# Minibinder variants against an Anaerococcus ATP-cone domain-containing protein

Target, the ATP-cone domain-containing protein: MLDLTKLIVEYYQGKNLSIEEIADQMDRAKVEVIENFLDNKLYVKKRNGKIELFDVEKISRSIKNAARNGNIELNTSDISILKNDLEKIIKKNHHRILPTATIKEYVENILEEDGYKKVLESYTSYIKSK

Starting binder: NLLYRAFPTGVTPEESAEAEAEDAKEYPPGSIVVLLERIRRQFERAFVEIAERQAERTGDVERTIRVVRRYDYQ

Folding the sequences together gives this model.
Amino acid sequence: MLDLTKLIVEYYQGKNLSIEEIADQMDRAKVEVIENFLDNKLYVKKRNGKIELFDVEKISRSIKNAARNGNIELNTSDISILKNDLEKIIKKNHHRILPTATIKEYVENILEEDGYKKVLESYTSYIKSK
Amino acid sequence: NLLYRAFPTGVTPEESAEAEAEDAKEYPPGSIVVLLERIRRQFERAFVEIAERQAERTGDVERTIRVVRRYDYQ
């Protein structure tokens, strides 16, 4: 029975590559392999490398919690605007796996552009500590 | 084995471990997320093995640990 781990190890046996070069090649190969198995859904890559399904409700709850920590209560209309703007930015992105840091950057940009300045301050502080 | 112990996934605080447990509850064994995690773990396992062999040959364990940590956190 073939084992993917063994195949990869064997492939690199005898290559004249540094460990940094191998890490770079394997990271790119990992992403390409994963993208070939993705359905039509969007995924998020967390800092620890774990991949999970993108959930816009998870993001909106994070924004609401961060705002509440800054004594700001976002109403349903606010959340709808932010979710729509987030989905528009994500739709322009042709990658189907987004790093968590990229999602956070998008949220910060939307908060700034939509005039949610105090929420942005709370969001940046809240996410940094978490 | 030394590199394996030096490179735990989820070196972030307890929140990372809790989030991983919640993700496992969300996704049944046959889902695409489970398949992708299996593939990711296979790549991680292979890279650690390659890194261990290279560290044994060169003796440069500290440099190798830095590279392995960077690979896990991209």

All structures and binding outcomes here are computed predictions, with no measurements behind them.

## The binder's helix 3 and the target's strands

The first mutant carries the swap I32L, at a helix 3 residue that rests on target F37 and Y43. It is predicted to be neutral and is not kept. Leucine also reaches target L38 and D39, but either aliphatic side chain seems to serve.

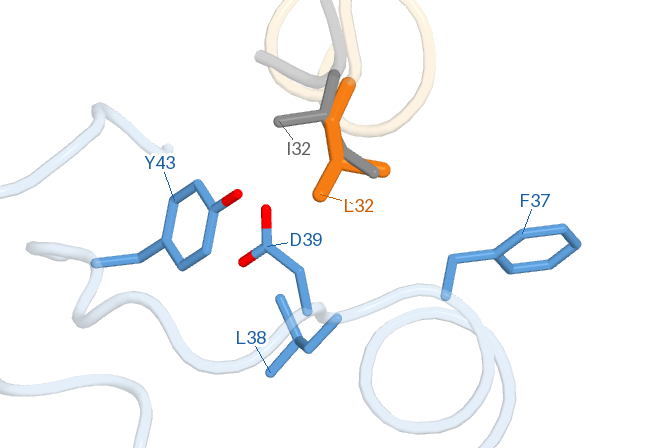
I32L near target F37, L38, D39 and Y43, with the old side chain gray, the new one orange and target residues blue. Dashes in these pictures mark polar contacts in a single prediction; only those that persist from model to model count as bonds in the text.

E37N replaces a helix 3 glutamate that lies against target K50 and hydrogen-bonds to the target's I51 backbone. The swap is predicted to improve binding greatly, and this mutant becomes the parent sequence, on which further swaps are made. Asparagine keeps the bond and settles against I51 instead of K50. A shorter, neutral side chain may fit this strand more snugly.

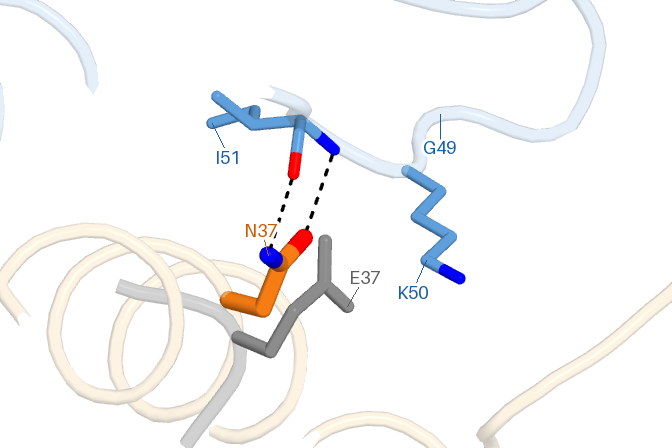
E37N beside target G49, K50 and I51.

In R40V+A51K, also on helix 3, the arginine bonds to the target's G49 backbone and the alanine grazes target I19. The mutant is a poorer predicted binder and is dropped. Valine only brushes the target, and lysine adds nothing at I19, so the lost hydrogen bond is the likelier cause.

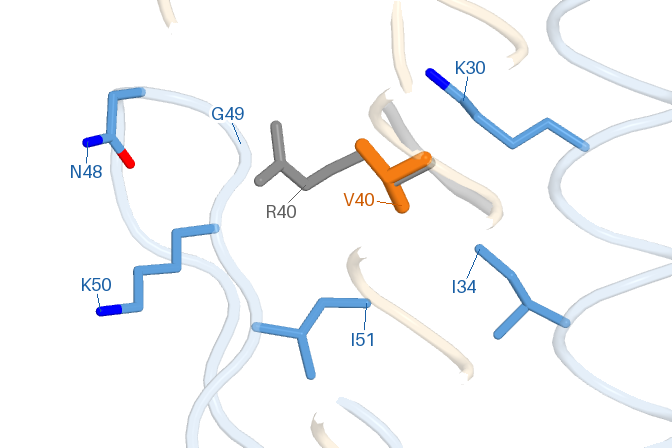
R40V among target K30, I34, G49 and I51.

L36Y+R40N changes that arginine along with a leucine nestled among target I34, L38, Y43 and I51. The pair is predicted to destabilize the complex severely and is discarded. Tyrosine retains only I34 and I51, while asparagine bonds to target K30 instead of G49. Poorer hydrophobic fit and the missing backbone bond may both contribute.

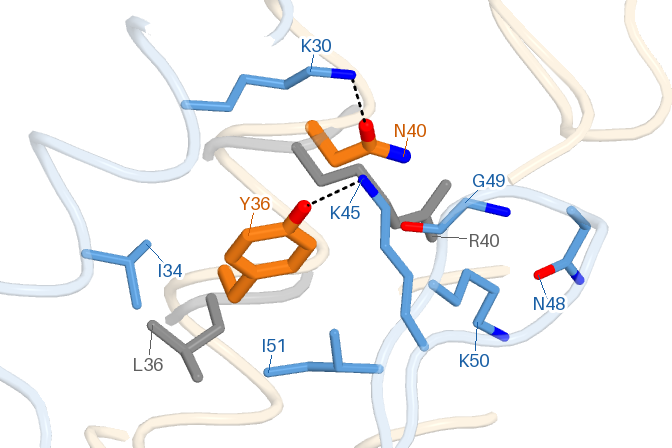
L36Y+R40N with target K30, I34, G49 and I51.

## Along helix 3 and the target's helical face

E44N+Q54Y alters a glutamate with no lasting target contact and a glutamine that touches target I19 and bonds to its backbone. The combination is predicted to be beneficial, and both swaps join the parent sequence. Asparagine hydrogen-bonds to target K30, and tyrosine leans on I19 without the backbone bond. The gain could come from the new bond, the ring's hydrophobic surface, or both.

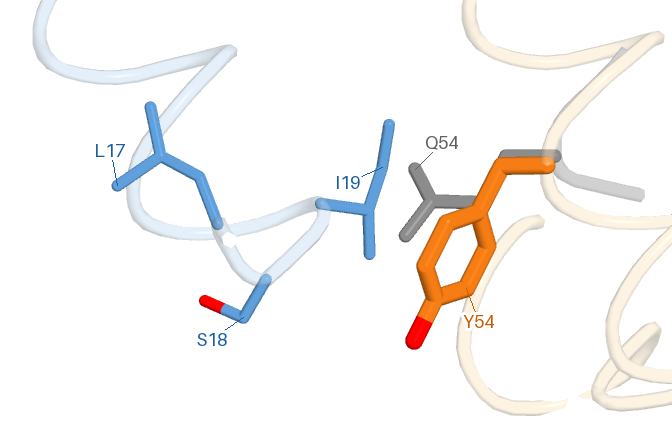
Q54Y beside target L17, S18 and I19.

Before the swaps I32F+V33H, both binder residues touch target Y43, and the valine also meets target E52. This is a much poorer predicted binder, so the parent sequence stands. Phenylalanine adds target F37 and L38, but histidine finds no stable partner, and binder N37 lets go of target I51. Loosening at the strand probably outweighs the added aromatic contact.

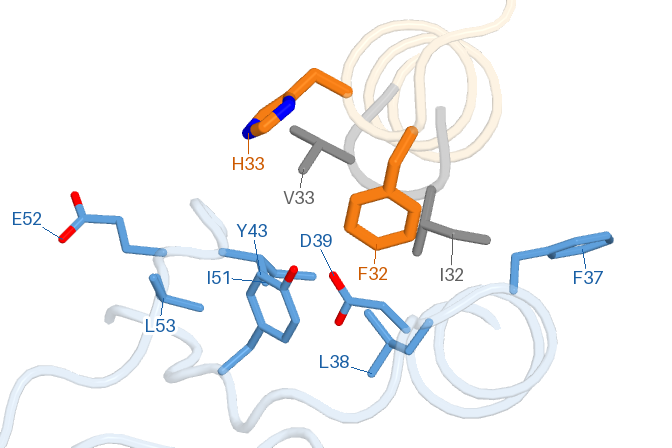
I32F+V33H near target F37, L38, Y43 and E52.

V33F+N37H replaces the same valine and the asparagine bonded to target I51. The swaps are predicted to impair binding and are not kept. Phenylalanine spreads over target Y43, I51, E52 and L53, while histidine preserves the backbone bond but shifts its packing to target K50. Binder Q42 loses its bonds to target L4 and T5, suggesting that the bulkier pair displaces the helix.

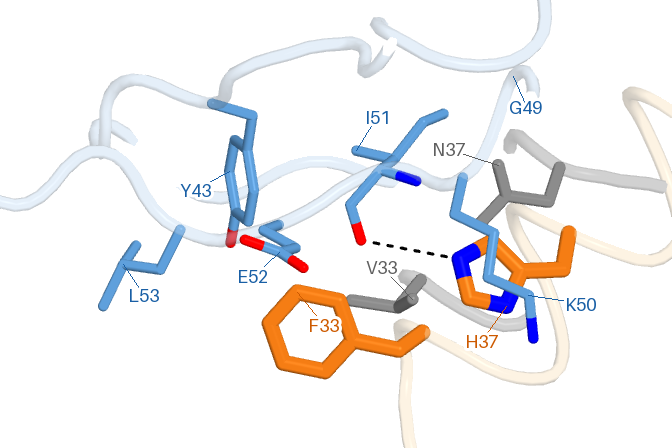
V33F+N37H against target Y43 and K50 through L53.

F43W+Y73W involves a helix 3 phenylalanine surrounded by target L4, I8, A29, K30 and V33, and a tyrosine in the C-terminal tail that skims K30. Together the swaps are predicted to stabilize the complex, and both enter the parent sequence. Binder W43 keeps the old contacts, reaches target M26 and hydrogen-bonds to its backbone, whereas binder W73 remains peripheral. The larger ring and NH of W43 plausibly explain the gain, though neither swap is tested alone.

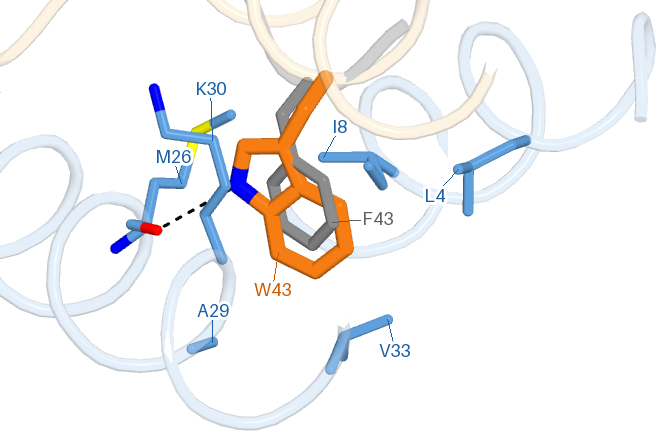
F43W among target L4, I8, M26, A29, K30 and V33.

In L35V+Q42L, the leucine contacts target F37, and the glutamine hydrogen-bonds to the target's L4 backbone and, through its own backbone, to target T5. The mutant is predicted to be strongly deleterious and is set aside. Contact with F37 and L4 persists, but those bonds vanish, as does the one from binder N44 to target K30. The start of this target helix appears to need a polar partner.

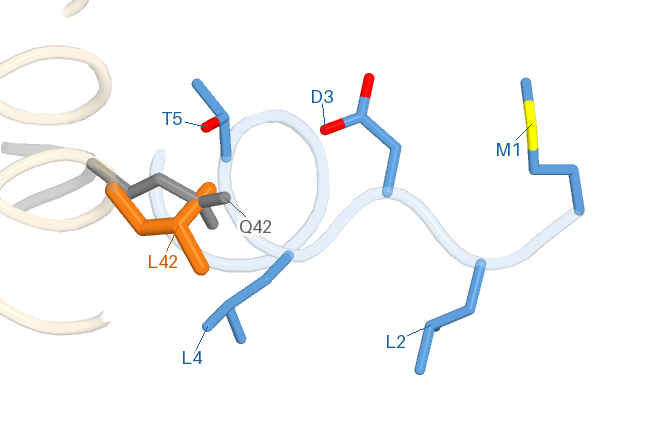
Q42L beside target M1 through T5.

## The binder's tail and helical contacts

Y71H+D72W changes a tail tyrosine lying on target A23 and D27, and an aspartate whose backbone bonds to target D27 and K30. A poorer predicted binder results, and neither swap is kept. Histidine holds the tyrosine's contacts, but tryptophan makes no steady ones, which may leave the tail less firmly attached.

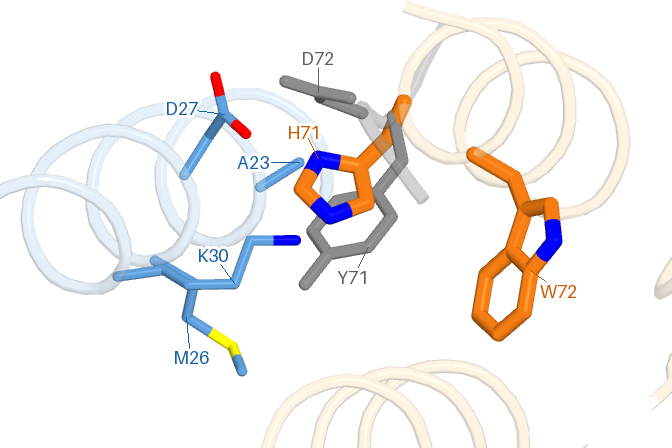
Y71H+D72W near target A23, M26, D27 and K30.

L35Y+W73K exchanges the leucine on target F37 and the tryptophan at the edge of target K30. It is predicted to impair binding sharply and is discarded. Neither new residue stays in contact, and binder I39 parts from target V33. Losing hydrophobic contact around F37 seems the likelier cost, since the tryptophan touches so little.

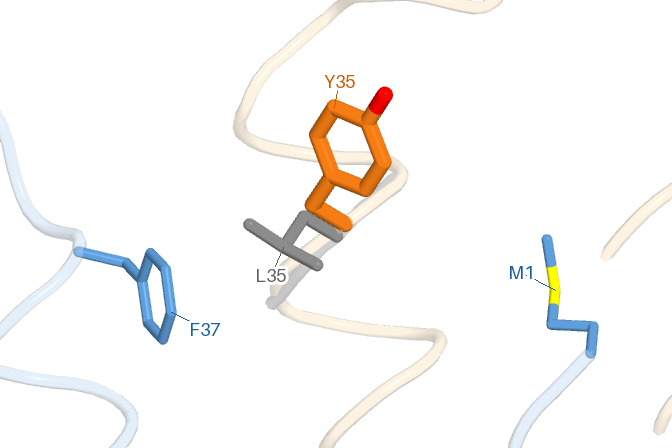
L35Y with target M1 and F37.

V33D+V67A replaces one valine touching target Y43 and another, on helix 4, touching target I19 and E20. These swaps are predicted to destabilize the complex, leaving the parent sequence unchanged. Aspartate only grazes target I51, alanine loses E20, and binder N37 and R40 lose their bonds to the target backbone. Repulsion from target E52 could contribute, as could alanine's smaller surface.

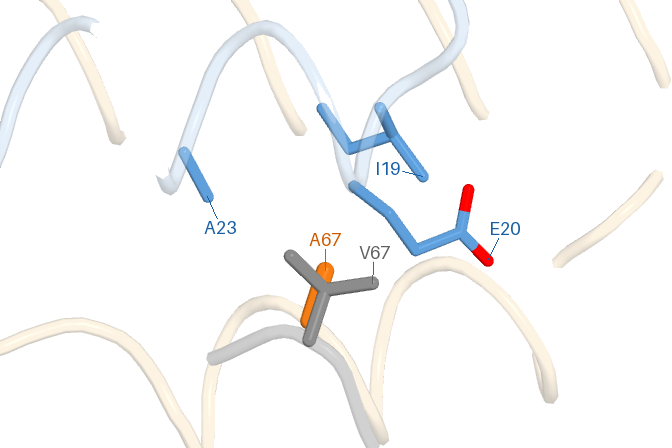
V67A beside target I19, E20 and A23.

W43Q+Y54V alters the tryptophan bonded to target M26 and the tyrosine on target I19. The mutant is a far poorer predicted binder and is dropped. Valine still meets I19, but glutamine retains only target I8 and K30. A smaller polar residue probably leaves this largely hydrophobic pocket underfilled.

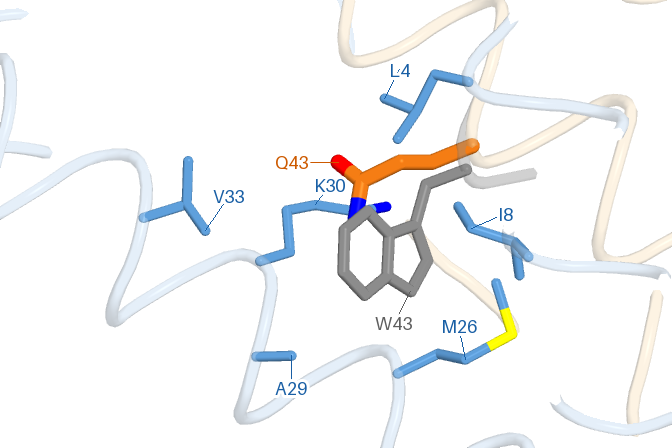
W43Q among target L4, I8, M26, A29, K30 and V33.

For R38L+I39V on helix 3, the arginine lies against target M1 and the isoleucine against target L4, V33 and F37. The pair is predicted to be deleterious and is not carried forward. Leucine loses M1 and valine misses target V33, so the shorter side chains may simply lack reach.

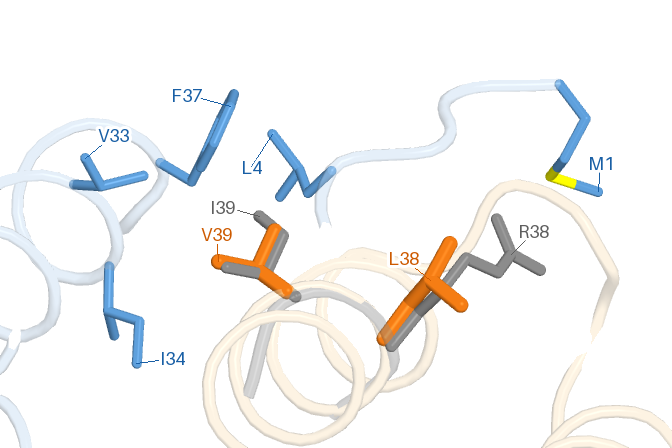
R38L+I39V near target M1, L4, V33 and F37.

D72R changes only the tail aspartate whose backbone bonds to target D27 and K30. It is predicted to impair binding, and the aspartate stays. Arginine merely brushes target N48, and binder Q42 loses its hydrogen bonds. As with tryptophan here, a large side chain may disfavor the tail conformation that allows backbone bonding.

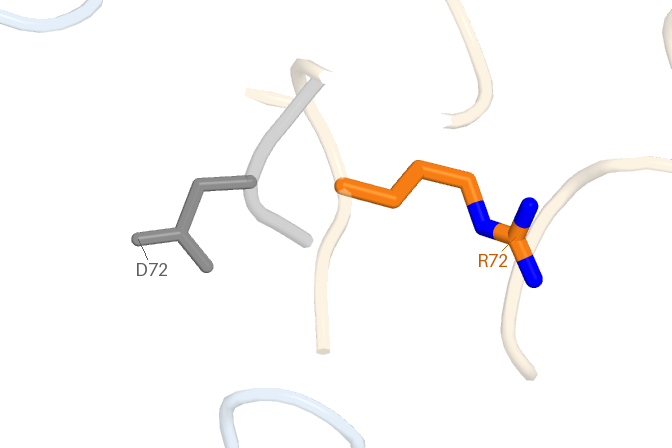
D72R, with the old binder laid onto the new pose.

## Helix 3 packing and the binder's N-terminal loop

V33I+A46I enlarges the valine on target Y43 and an alanine facing target T5 and I8. The swaps are predicted to destabilize the complex greatly and are discarded. Binder I33 adds target E52 and L53, and binder I46 adds target L4 and M26, yet binder Q42 loses its hold on L4 and T5. Extra bulk at position 46 may push the neighboring helical turn away.

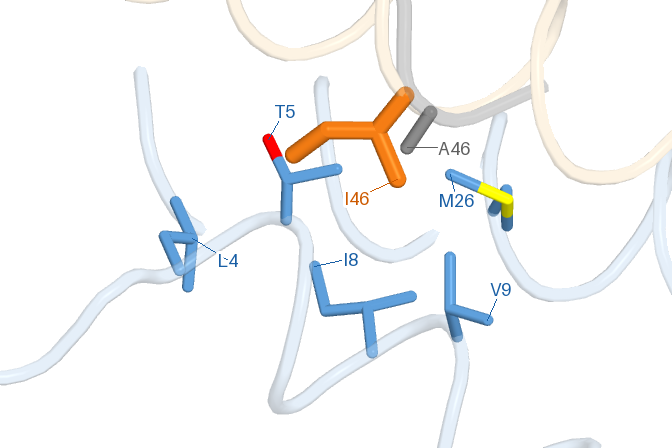
A46I among target L4, T5, I8, V9 and M26.

V11P replaces a loop valine with no persistent target contact. The swap is predicted to be deleterious and is not kept. Proline makes no steady contact either, so local contacts do not explain the result, although distant bonds from binder Q42 to target L4 and from binder D72 to target D27 disappear.

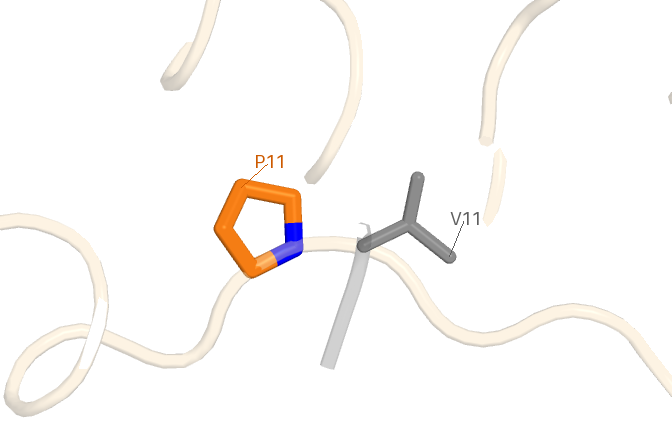
V11P in a binder loop, with no target residue close enough to be drawn.

## The whole interface

The best design carries E37N+F43W+E44N+Q54Y+Y73W and is a far better predicted binder than the start, with a confidently modelled interface.

Its sequence: NLLYRAFPTGVTPEESAEAEAEDAKEYPPGSIVVLLNRIRRQWNRAFVEIAERYAERTGDVERTIRVVRRYDWQ

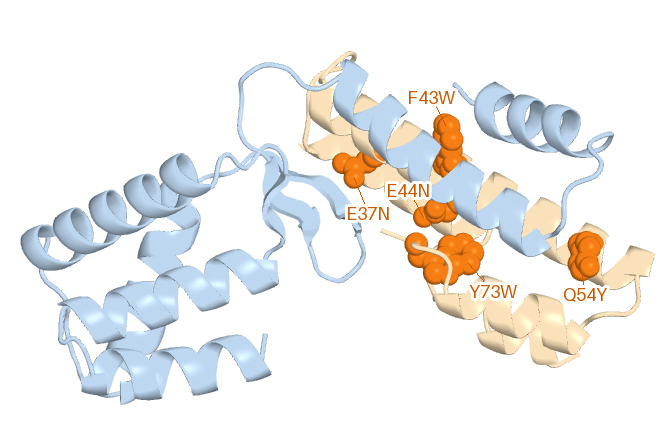
The final complex, with the target pale blue, the binder pale orange and side chains that differ from the start as orange spheres.

The predictions favor a binder whose helix 3 carries most of the interface. They point to tryptophan at position 43, between the target's helices, and to aliphatic L35, L36 and I39 over target V33, I34, F37 and L38. Small residues suit binder positions 33 and 46, while binder Y54 and V67 cover target I19.

Around this core, the favored polar contacts largely involve backbone atoms: binder N37 to target I51, R40 to target G49, Q42 to target L4, and D72 to target D27 and K30. Binder N44 also bonds to target K30.

The predictions argue against shrinking the hydrophobic anchors, adding bulk at binder positions 33, 46 or 72, placing an acid at 33 or proline at 11, and trading hydrogen bonds for extra packing. Most swaps come in pairs, so many of these preferences are inferences; the clearest single gain is asparagine over glutamate at position 37.